# Mutating a helical minibinder against an 8-oxo-dGTP diphosphatase

The binding site on 8-oxo-dGTP diphosphatase from Thermoplasmata mixes clustered glutamates, several arginines and patches of nonpolar side chains. A binder must fit among charges of both signs while paying the cost of stripping water from them. All structures and binding outcomes here come from computation, not measurement.

Target sequence: MIVTAAIIFKGEKILIAKRRHQWEFPGGRLEKGETMEECIVREIKEELNIDIAIIKKFMVVRNEEIELHVFIARYLEGEIKLNFHQDAKWIGLEELNEHEFLPLDRKIVERLLKSKQLSQGFNNKAD

Starting binder, 72 residues: SRRALRARFVASLRRIVDRRFRAGATYEETKEAGENYIESLDVPESMAYALTISFREILRRGRRRAERRAAQ

Here is the predicted structure of the unmutated complex.
């Protein structure tokens, strides 16, 4: 199963969204006839009612059931509406370890915190 | 097989969603019912994760079908 997720930046903060018990980077399952970028934009609009721009591919993580493709994105506009998630918030990268993430999403957090390029590049290069 | 087992749980989630919406349940009630079903399963964490992904799509499509029925 191919699934997409987005690390969405608004300035220096990123968007996290809470499922029932744990946090995730929002996204969803790839549908036939769409690109992964189209999937992310569609899923984020459907789930959270915001518009985003995809910047680049970040990583792929897997378990026995799924292949999760993670992208870096920038917030464009819109007021967050919780059409699926229990909660959503903009946090600083230093706050990531204060949140319990879903198992695959924990791997995203680990990679993101180790990525010096991400912490420098996106805040300095955000258009 | 694991794929066949996951497919059986996905089919059960579709039936739950269809039955709840046809009975007039709200989106939130239907979402909770499917989430409760997944939590009740004695399955590996990786399968539970995959089921929540499939359920999100099932729930969204089920809502759209219910909205179309109501608009007739």
């Amino acid at each position: 199963m191919i699934v997409t997720a987005a690390i969405i930046f608004k300035g220096e903060k990123i968007l996290i969204a809470k499922r029932r018990h744990q946090w995730e980077f929002p996204g969803g399952r790839l549908e036939k006839g769409e690109t992964m970028e189209e999937c992310i934009v569609r899923e984020i609009k459907e789930e959270l009612n915001i518009d985003i721009a995809i910047i680049k591919k970040f990583m792929v993580v897997r378990n026995e059931e799924i292949e999760l493709h993670v992208f870096i994105a920038r917030y464009l506009e819109g007021e967050i509406k919780l059409n699926f998630h229990q909660d959503a918030k903009w946090i600083g990268l230093e706050e990531l370890n204060e949140h319990e993430f879903l198992p695959l999403d924990r791997k995203i957090v680990e990679r993101l915190l180790k990525s010096k390029q991400l912490s420098q590049g996106f805040n300095n290069k955000a258009d | 097989s694991r794929r066949a087992l996951r497919a059986r749980f996905v089919a059960s989630l579709r039936r739950i969603v269809d039955r709840r919406f046809r009975a007039g349940a709200t989106y939130e009630e239907t979402k909770e019912a499917g989430e409760n079903y997944i939590e009740s399963l004695d399955v590996p964490e990786s399968m539970a994760y995959a089921l929540t992904i499939s359920f999100r799509e099932i729930l969204r499509r089920g809502r759209r079908r219910a909205e179309r029925r109501a608009a007739q």

Helix 3 of the binder supplies most of the initial interface, helix 2 meets the target loops bearing Arg20 and Phe84, and helix 1 reaches target Glu65. Mutations are always in the binder. Each mutant is compared with its parent, the best design up to that point.

## 1. Glu35Tyr + Glu45Val

Binding after Glu35Tyr + Glu45Val is predicted to be on par with that of the parent. On helix 2, Tyr35 lies against target Arg20, as the glutamate did, and on helix 3, Val45 preserves the contact with target Pro103. Binder Glu32 gains a salt bridge to Arg20. The starting design remains the parent.

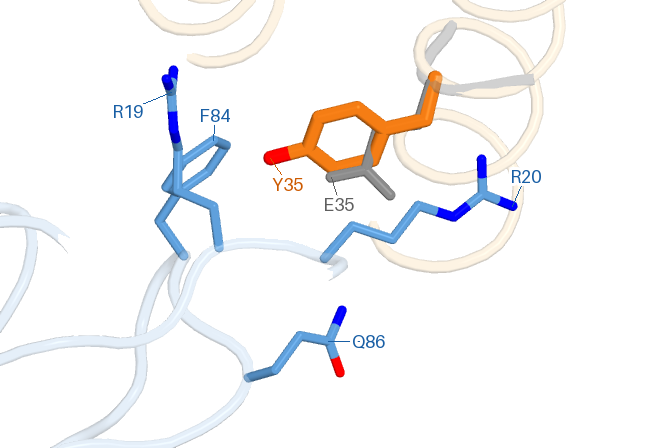
Glu35Tyr, with the old side chain in gray, the new one in orange and target Arg19, Arg20, Phe84 and Gln86 in blue. Here and below, any dashes link polar atoms that lie close in one sampled model; the text goes by what most predictions agree on, which may be fewer bonds.

## 2. Ser46His

Against the target, the Ser46His form is predicted to perform worse than the parent. Ser46, on helix 3, touches target Asn63 and hydrogen-bonds to target Glu64. Histidine keeps these interactions and rests against target Glu64 and Glu65, while binder Ala50 reaches target Ile66. The added contacts do not explain the decline, and the mutation is dropped.

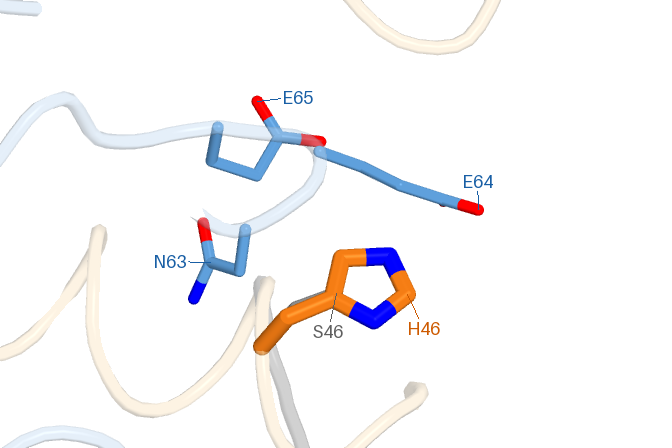
Ser46His beside target Asn63, Glu64 and Glu65.

## 3. Glu39Arg + Glu45Ala

Glu39Arg + Glu45Ala yields a far looser predicted binder and is discarded. In the parent, Glu39 on helix 2 forms a salt bridge with target Arg20 and a hydrogen bond with target His21, while Glu45 touches target Pro103. The mutant cannot be placed reliably. Repulsion between Arg39 and Arg20 is plausible, but Ala45 may contribute.

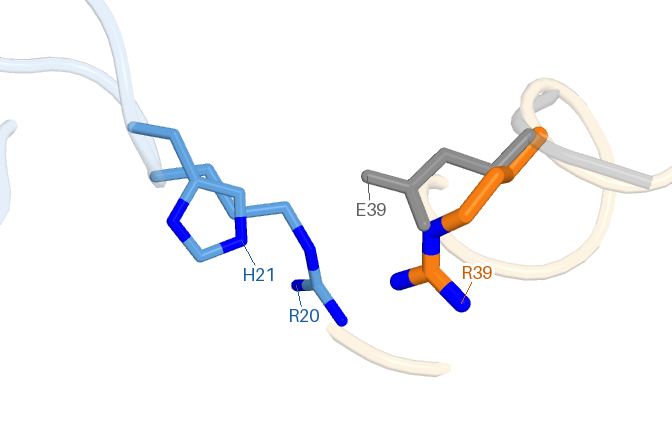
Glu39Arg near target Arg20 and His21.

## 4. Glu57Ser

Predicted binding after Glu57Ser is about equal to the parent's. Glu57, on helix 3, sits close to the like charge of target Glu31, whereas serine makes no lasting contact. Removing this apparent repulsion brings no clear benefit, so Glu57 stays.

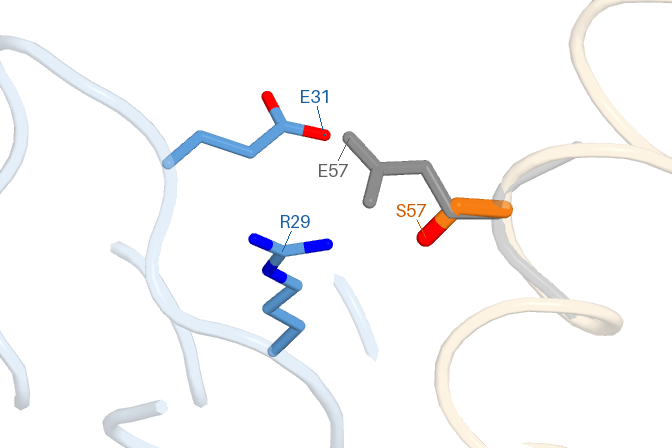
Glu57Ser with target Arg29 and Glu31.

## 5. Glu39Met + Arg64Ile

The Glu39Met + Arg64Ile form is expected to perform worse than the parent and is set aside. Methionine cannot reproduce the ion pair with target Arg20, and isoleucine removes a helix 3 charge that grazed target Glu46. The modelled placement is uncertain, and the two effects cannot be separated.

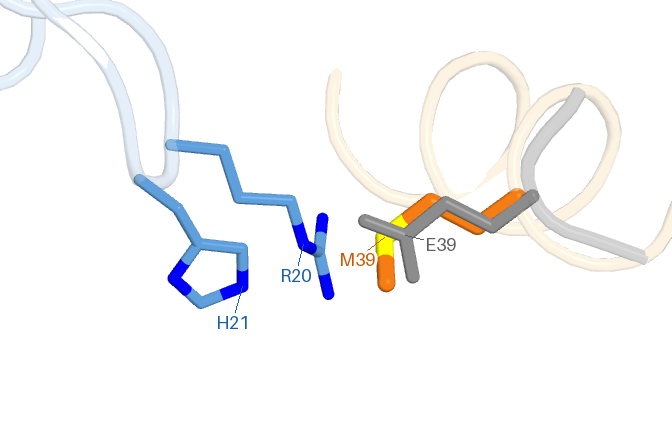
Glu39Met alongside target Arg20 and His21.

## 6. Glu32Trp + Glu39Tyr

Glu32Trp + Glu39Tyr gives a binder predicted to be much looser than the parent. Aromatic rings replace two helix 2 carboxylates, one bridging to target Arg20 and the other only brushing it. No dependable arrangement emerges, so lost charge and added bulk both remain possible causes. Neither mutation is kept.

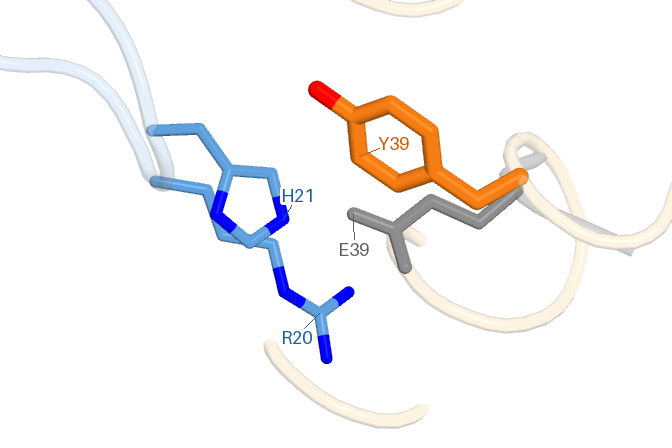
Glu39Tyr, laid onto the earlier design's pose, with target Arg20 and His21.

## 7. Glu39Leu

Computed binding after Glu39Leu is worse than that of the parent. Leucine still rests against target Arg20 but loses the salt bridge and the hydrogen bond to target His21. This single mutation, also rejected, suggests that nonpolar contact cannot replace the carboxylate.

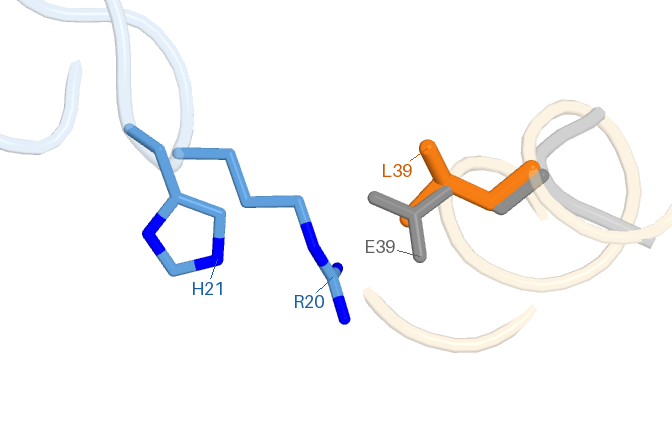
Glu39Leu next to target Arg20 and His21.

## 8. Glu39Lys

The Glu39Lys form performs worse than the parent in the prediction and is not retained. Lysine reverses the charge that paired with target Arg20. Repulsion would be expected, although the modelled complex is too uncertain to show the new contacts.

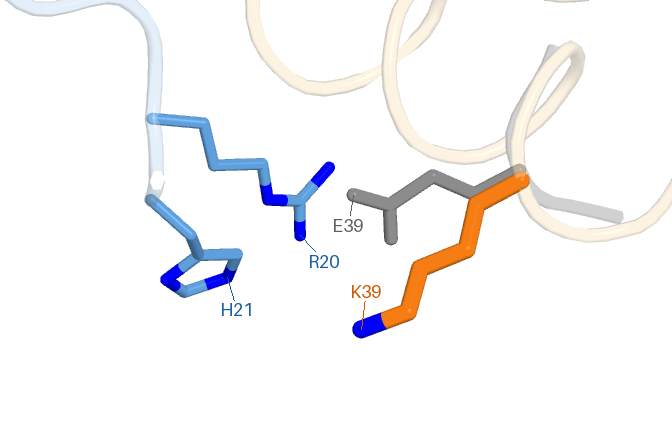
Glu39Lys with target Arg20 and His21.

## 9. Glu39Ala

Glu39Ala yields a looser predicted binder. Alanine hardly reaches target Arg20 and loses the bond to target His21. Small, bulky and cationic replacements all accompany a decline, which points to the missing carboxylate as the shared cause. Glu39 stays.

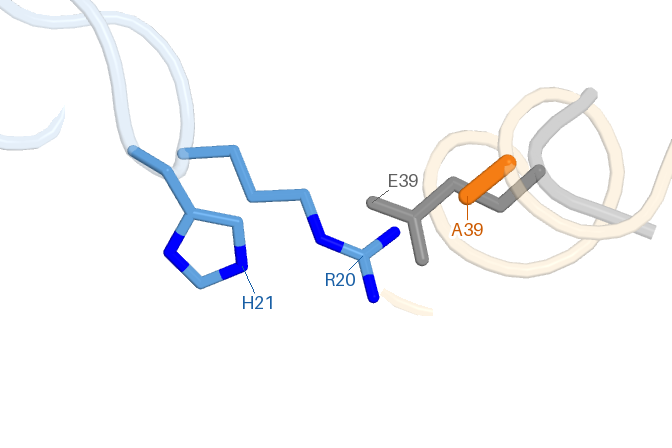
Glu39Ala near target Arg20 and His21.

## 10. Arg6Trp

Binding after Arg6Trp is predicted to be weaker than the parent's. On helix 1, a salt bridge to target Glu65 gives way to contact between tryptophan and target Met1. The new packing apparently does not repay the lost ion pair, and the parent is unchanged.

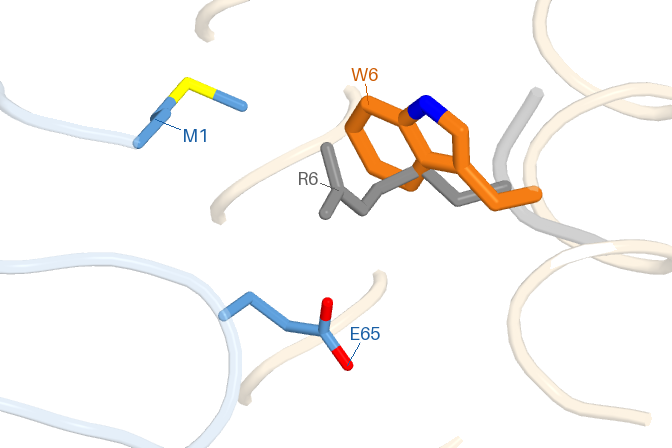
Arg6Trp with target Met1 and Glu65.

## 11. Arg56Lys

Against the target, the Arg56Lys form is predicted to perform better than the parent, and it becomes the new parent. Arg56, on helix 3, bridges to target Glu24 and Glu47 but lies near the like charge of target Arg19. Lysine pairs with target Glu43 and Glu47, retaining the hydrogen bond to the target's Gly27 backbone and the packing against Glu47 and Phe84. Binder Glu39 loses some packing with target Arg20.

The compact ammonium group may suit this acidic pocket better than a broad guanidinium, and here it avoids the close approach to Arg19.

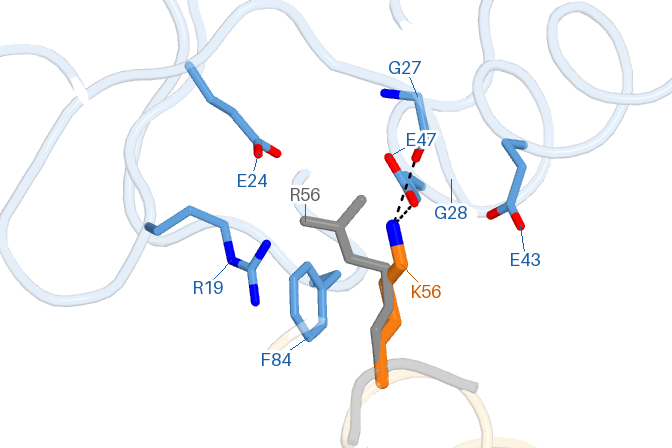
Arg56Lys among target Arg19, Glu24, Gly27, Gly28, Glu43, Glu47 and Phe84.

## 12. Glu32Asp

Glu32Asp yields a binder modelled as equivalent to the parent. Aspartate turns a marginal contact with target Arg20 into a salt bridge. Binder Glu39 regains its packing there, and binder Arg60 adds contacts with target Glu46 and Glu47. These additions bring no clear advantage, so Glu32 stays.

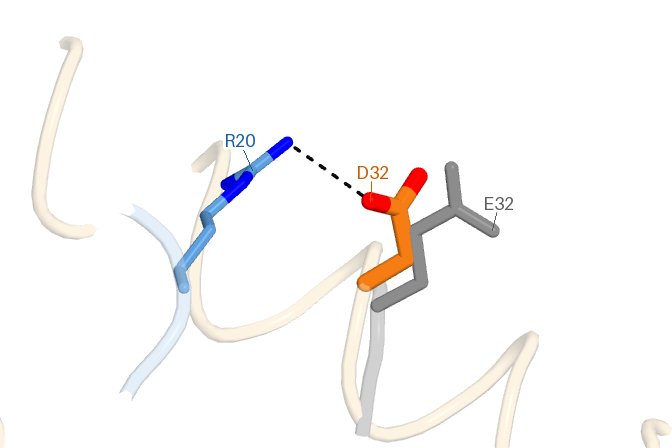
Glu32Asp beside target Arg20.

## 13. Glu35Tyr + Asn36Asp

Predicted binding after Glu35Tyr + Asn36Asp is better than that of the parent, and both mutations are carried forward. Tyr35 stays against target Arg20 but gives up the salt bridge that Glu35 makes in this parent. Asp36 converts a hydrogen bond with Arg20 into a salt bridge, and binder Glu32 also pairs with it. Binder Leu59 reaches target Phe84, while Lys56 now lies near the like charge of target Arg19.

An aromatic face and neighboring carboxylates plausibly complement the flat, cationic end of Arg20. Neither mutation is tested alone, so the credit belongs to the pair.

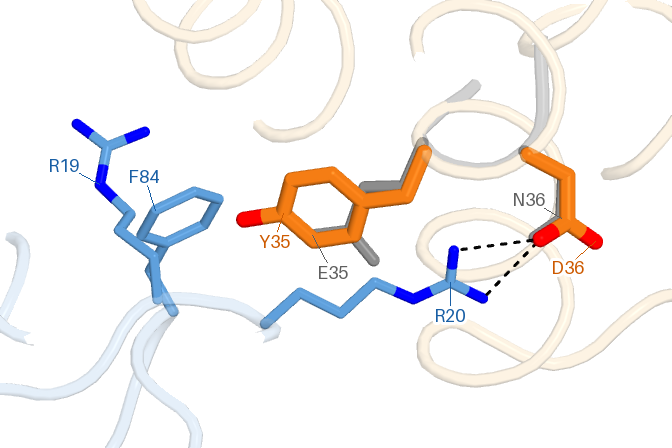
Glu35Tyr + Asn36Asp with target Arg19, Arg20 and Phe84.

## 14. Arg19Glu

The Arg19Glu form is expected to perform on a par with the parent. This is the binder's own Arg19, on helix 1, and neither side chain holds a contact with the target. Binder Ala50 loses touch with target Ile66 at no evident cost. The mutation is not adopted.

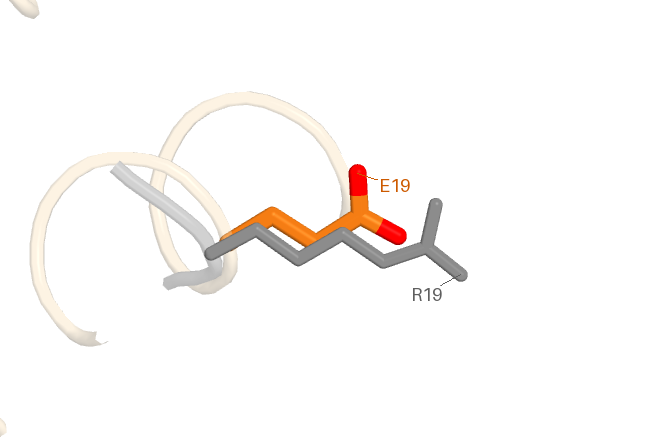
Binder Arg19Glu, with no target residue close enough to be drawn.

## 15. Val10Thr

Val10Thr gives a binder predicted to match the parent. This helix 1 position makes no persistent target contact before or after, which may be why a polar residue of similar shape is tolerated. Val10 stays.

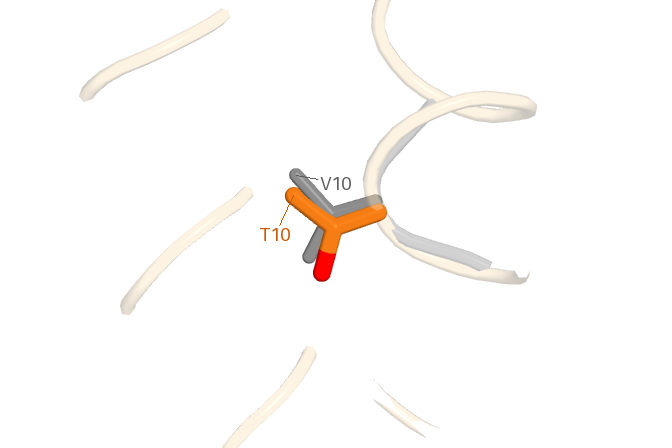
Val10Thr, with no target residue near enough to show.

## 16. Thr52Val

Computed binding after Thr52Val is better than the parent's, making this mutant the new parent. On helix 3, threonine hydrogen-bonds to target Arg19, whereas valine nestles against both Arg19 and target Phe84. Binder Tyr49 gains packing and a backbone hydrogen bond with Arg19, Glu39 again lies against target Arg20, and Lys56 no longer sits close to Arg19.

Exchanging a hydroxyl for a methyl group probably suits the nonpolar Phe84 ring and may free Arg19 to settle against the binder backbone.

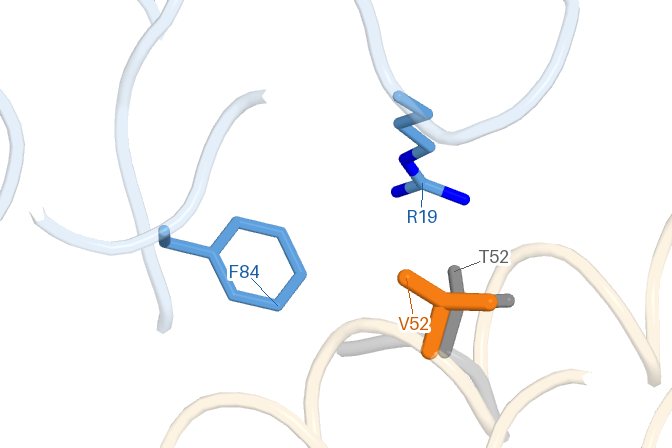
Thr52Val with target Arg19 and Phe84.

## 17. Arg6Pro + Lys31Arg

The Arg6Pro + Lys31Arg form is predicted to perform worse than the parent and is discarded. On helix 2, Arg31 keeps the lysine's packing and backbone hydrogen bond with target Phe84. Pro6 loses the salt bridge to target Glu65, as does binder Arg2. Binder Leu5 gains contact with target Met1, and Glu39 loses packing with target Arg20. Proline may distort helix 1, and the lost bridge echoes Arg6Trp, but a contribution from Arg31 cannot be excluded.

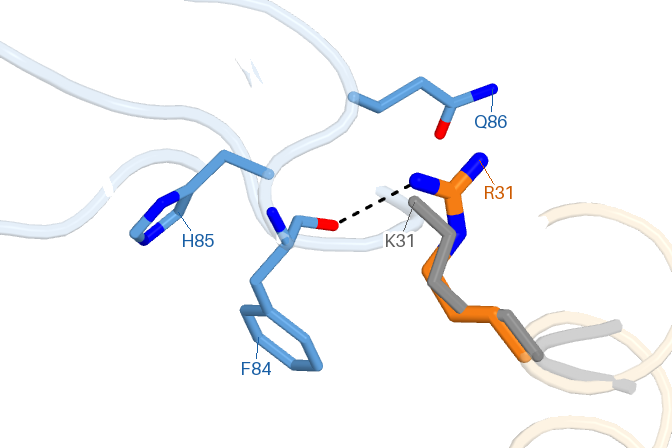
Lys31Arg near target Phe84, His85 and Gln86.

## The resulting design

The best design carries Glu35Tyr + Asn36Asp + Thr52Val + Arg56Lys. Its predicted binding is far better than that of the starting design, and its interface is modelled with confidence.

Final sequence: SRRALRARFVASLRRIVDRRFRAGATYEETKEAGYDYIESLDVPESMAYALVISFKEILRRGRRRAERRAAQ

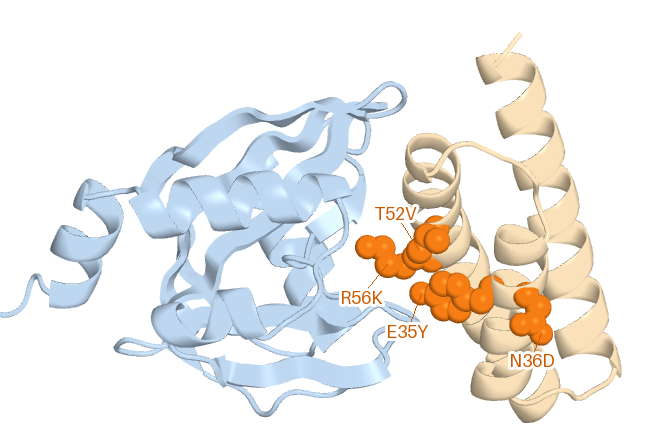
The whole final complex, with the target in pale blue, the binder in pale orange and side chains that differ from the start as orange spheres.

## What the target wants from a binder

Around target Arg20 and His21, the predictions favor an acidic helix 2: glutamate at position 39, supported by Tyr35 and Asp36 together, with either acid at position 32. On helix 3 they favor nonpolar valine at position 52, against target Arg19 and Phe84, and lysine over arginine at position 56, beside target Glu47. On helix 1 they favor arginine at position 6 to pair with target Glu65.

Binder Tyr49 and Ile53 cover the target's nonpolar patch around Val3, Ile66, Leu102 and Leu104, and binder Arg60 pairs with target Glu43 and Glu46, although these positions remain untested.

The predictions disfavor removing the carboxylate at position 39, placing tryptophan or probably proline at position 6, and enlarging Ser46 to histidine. Added contacts alone do not ensure better predicted binding, and the most consistent losses accompany giving up the charged partners of target Arg20 at position 39 and Glu65 at position 6.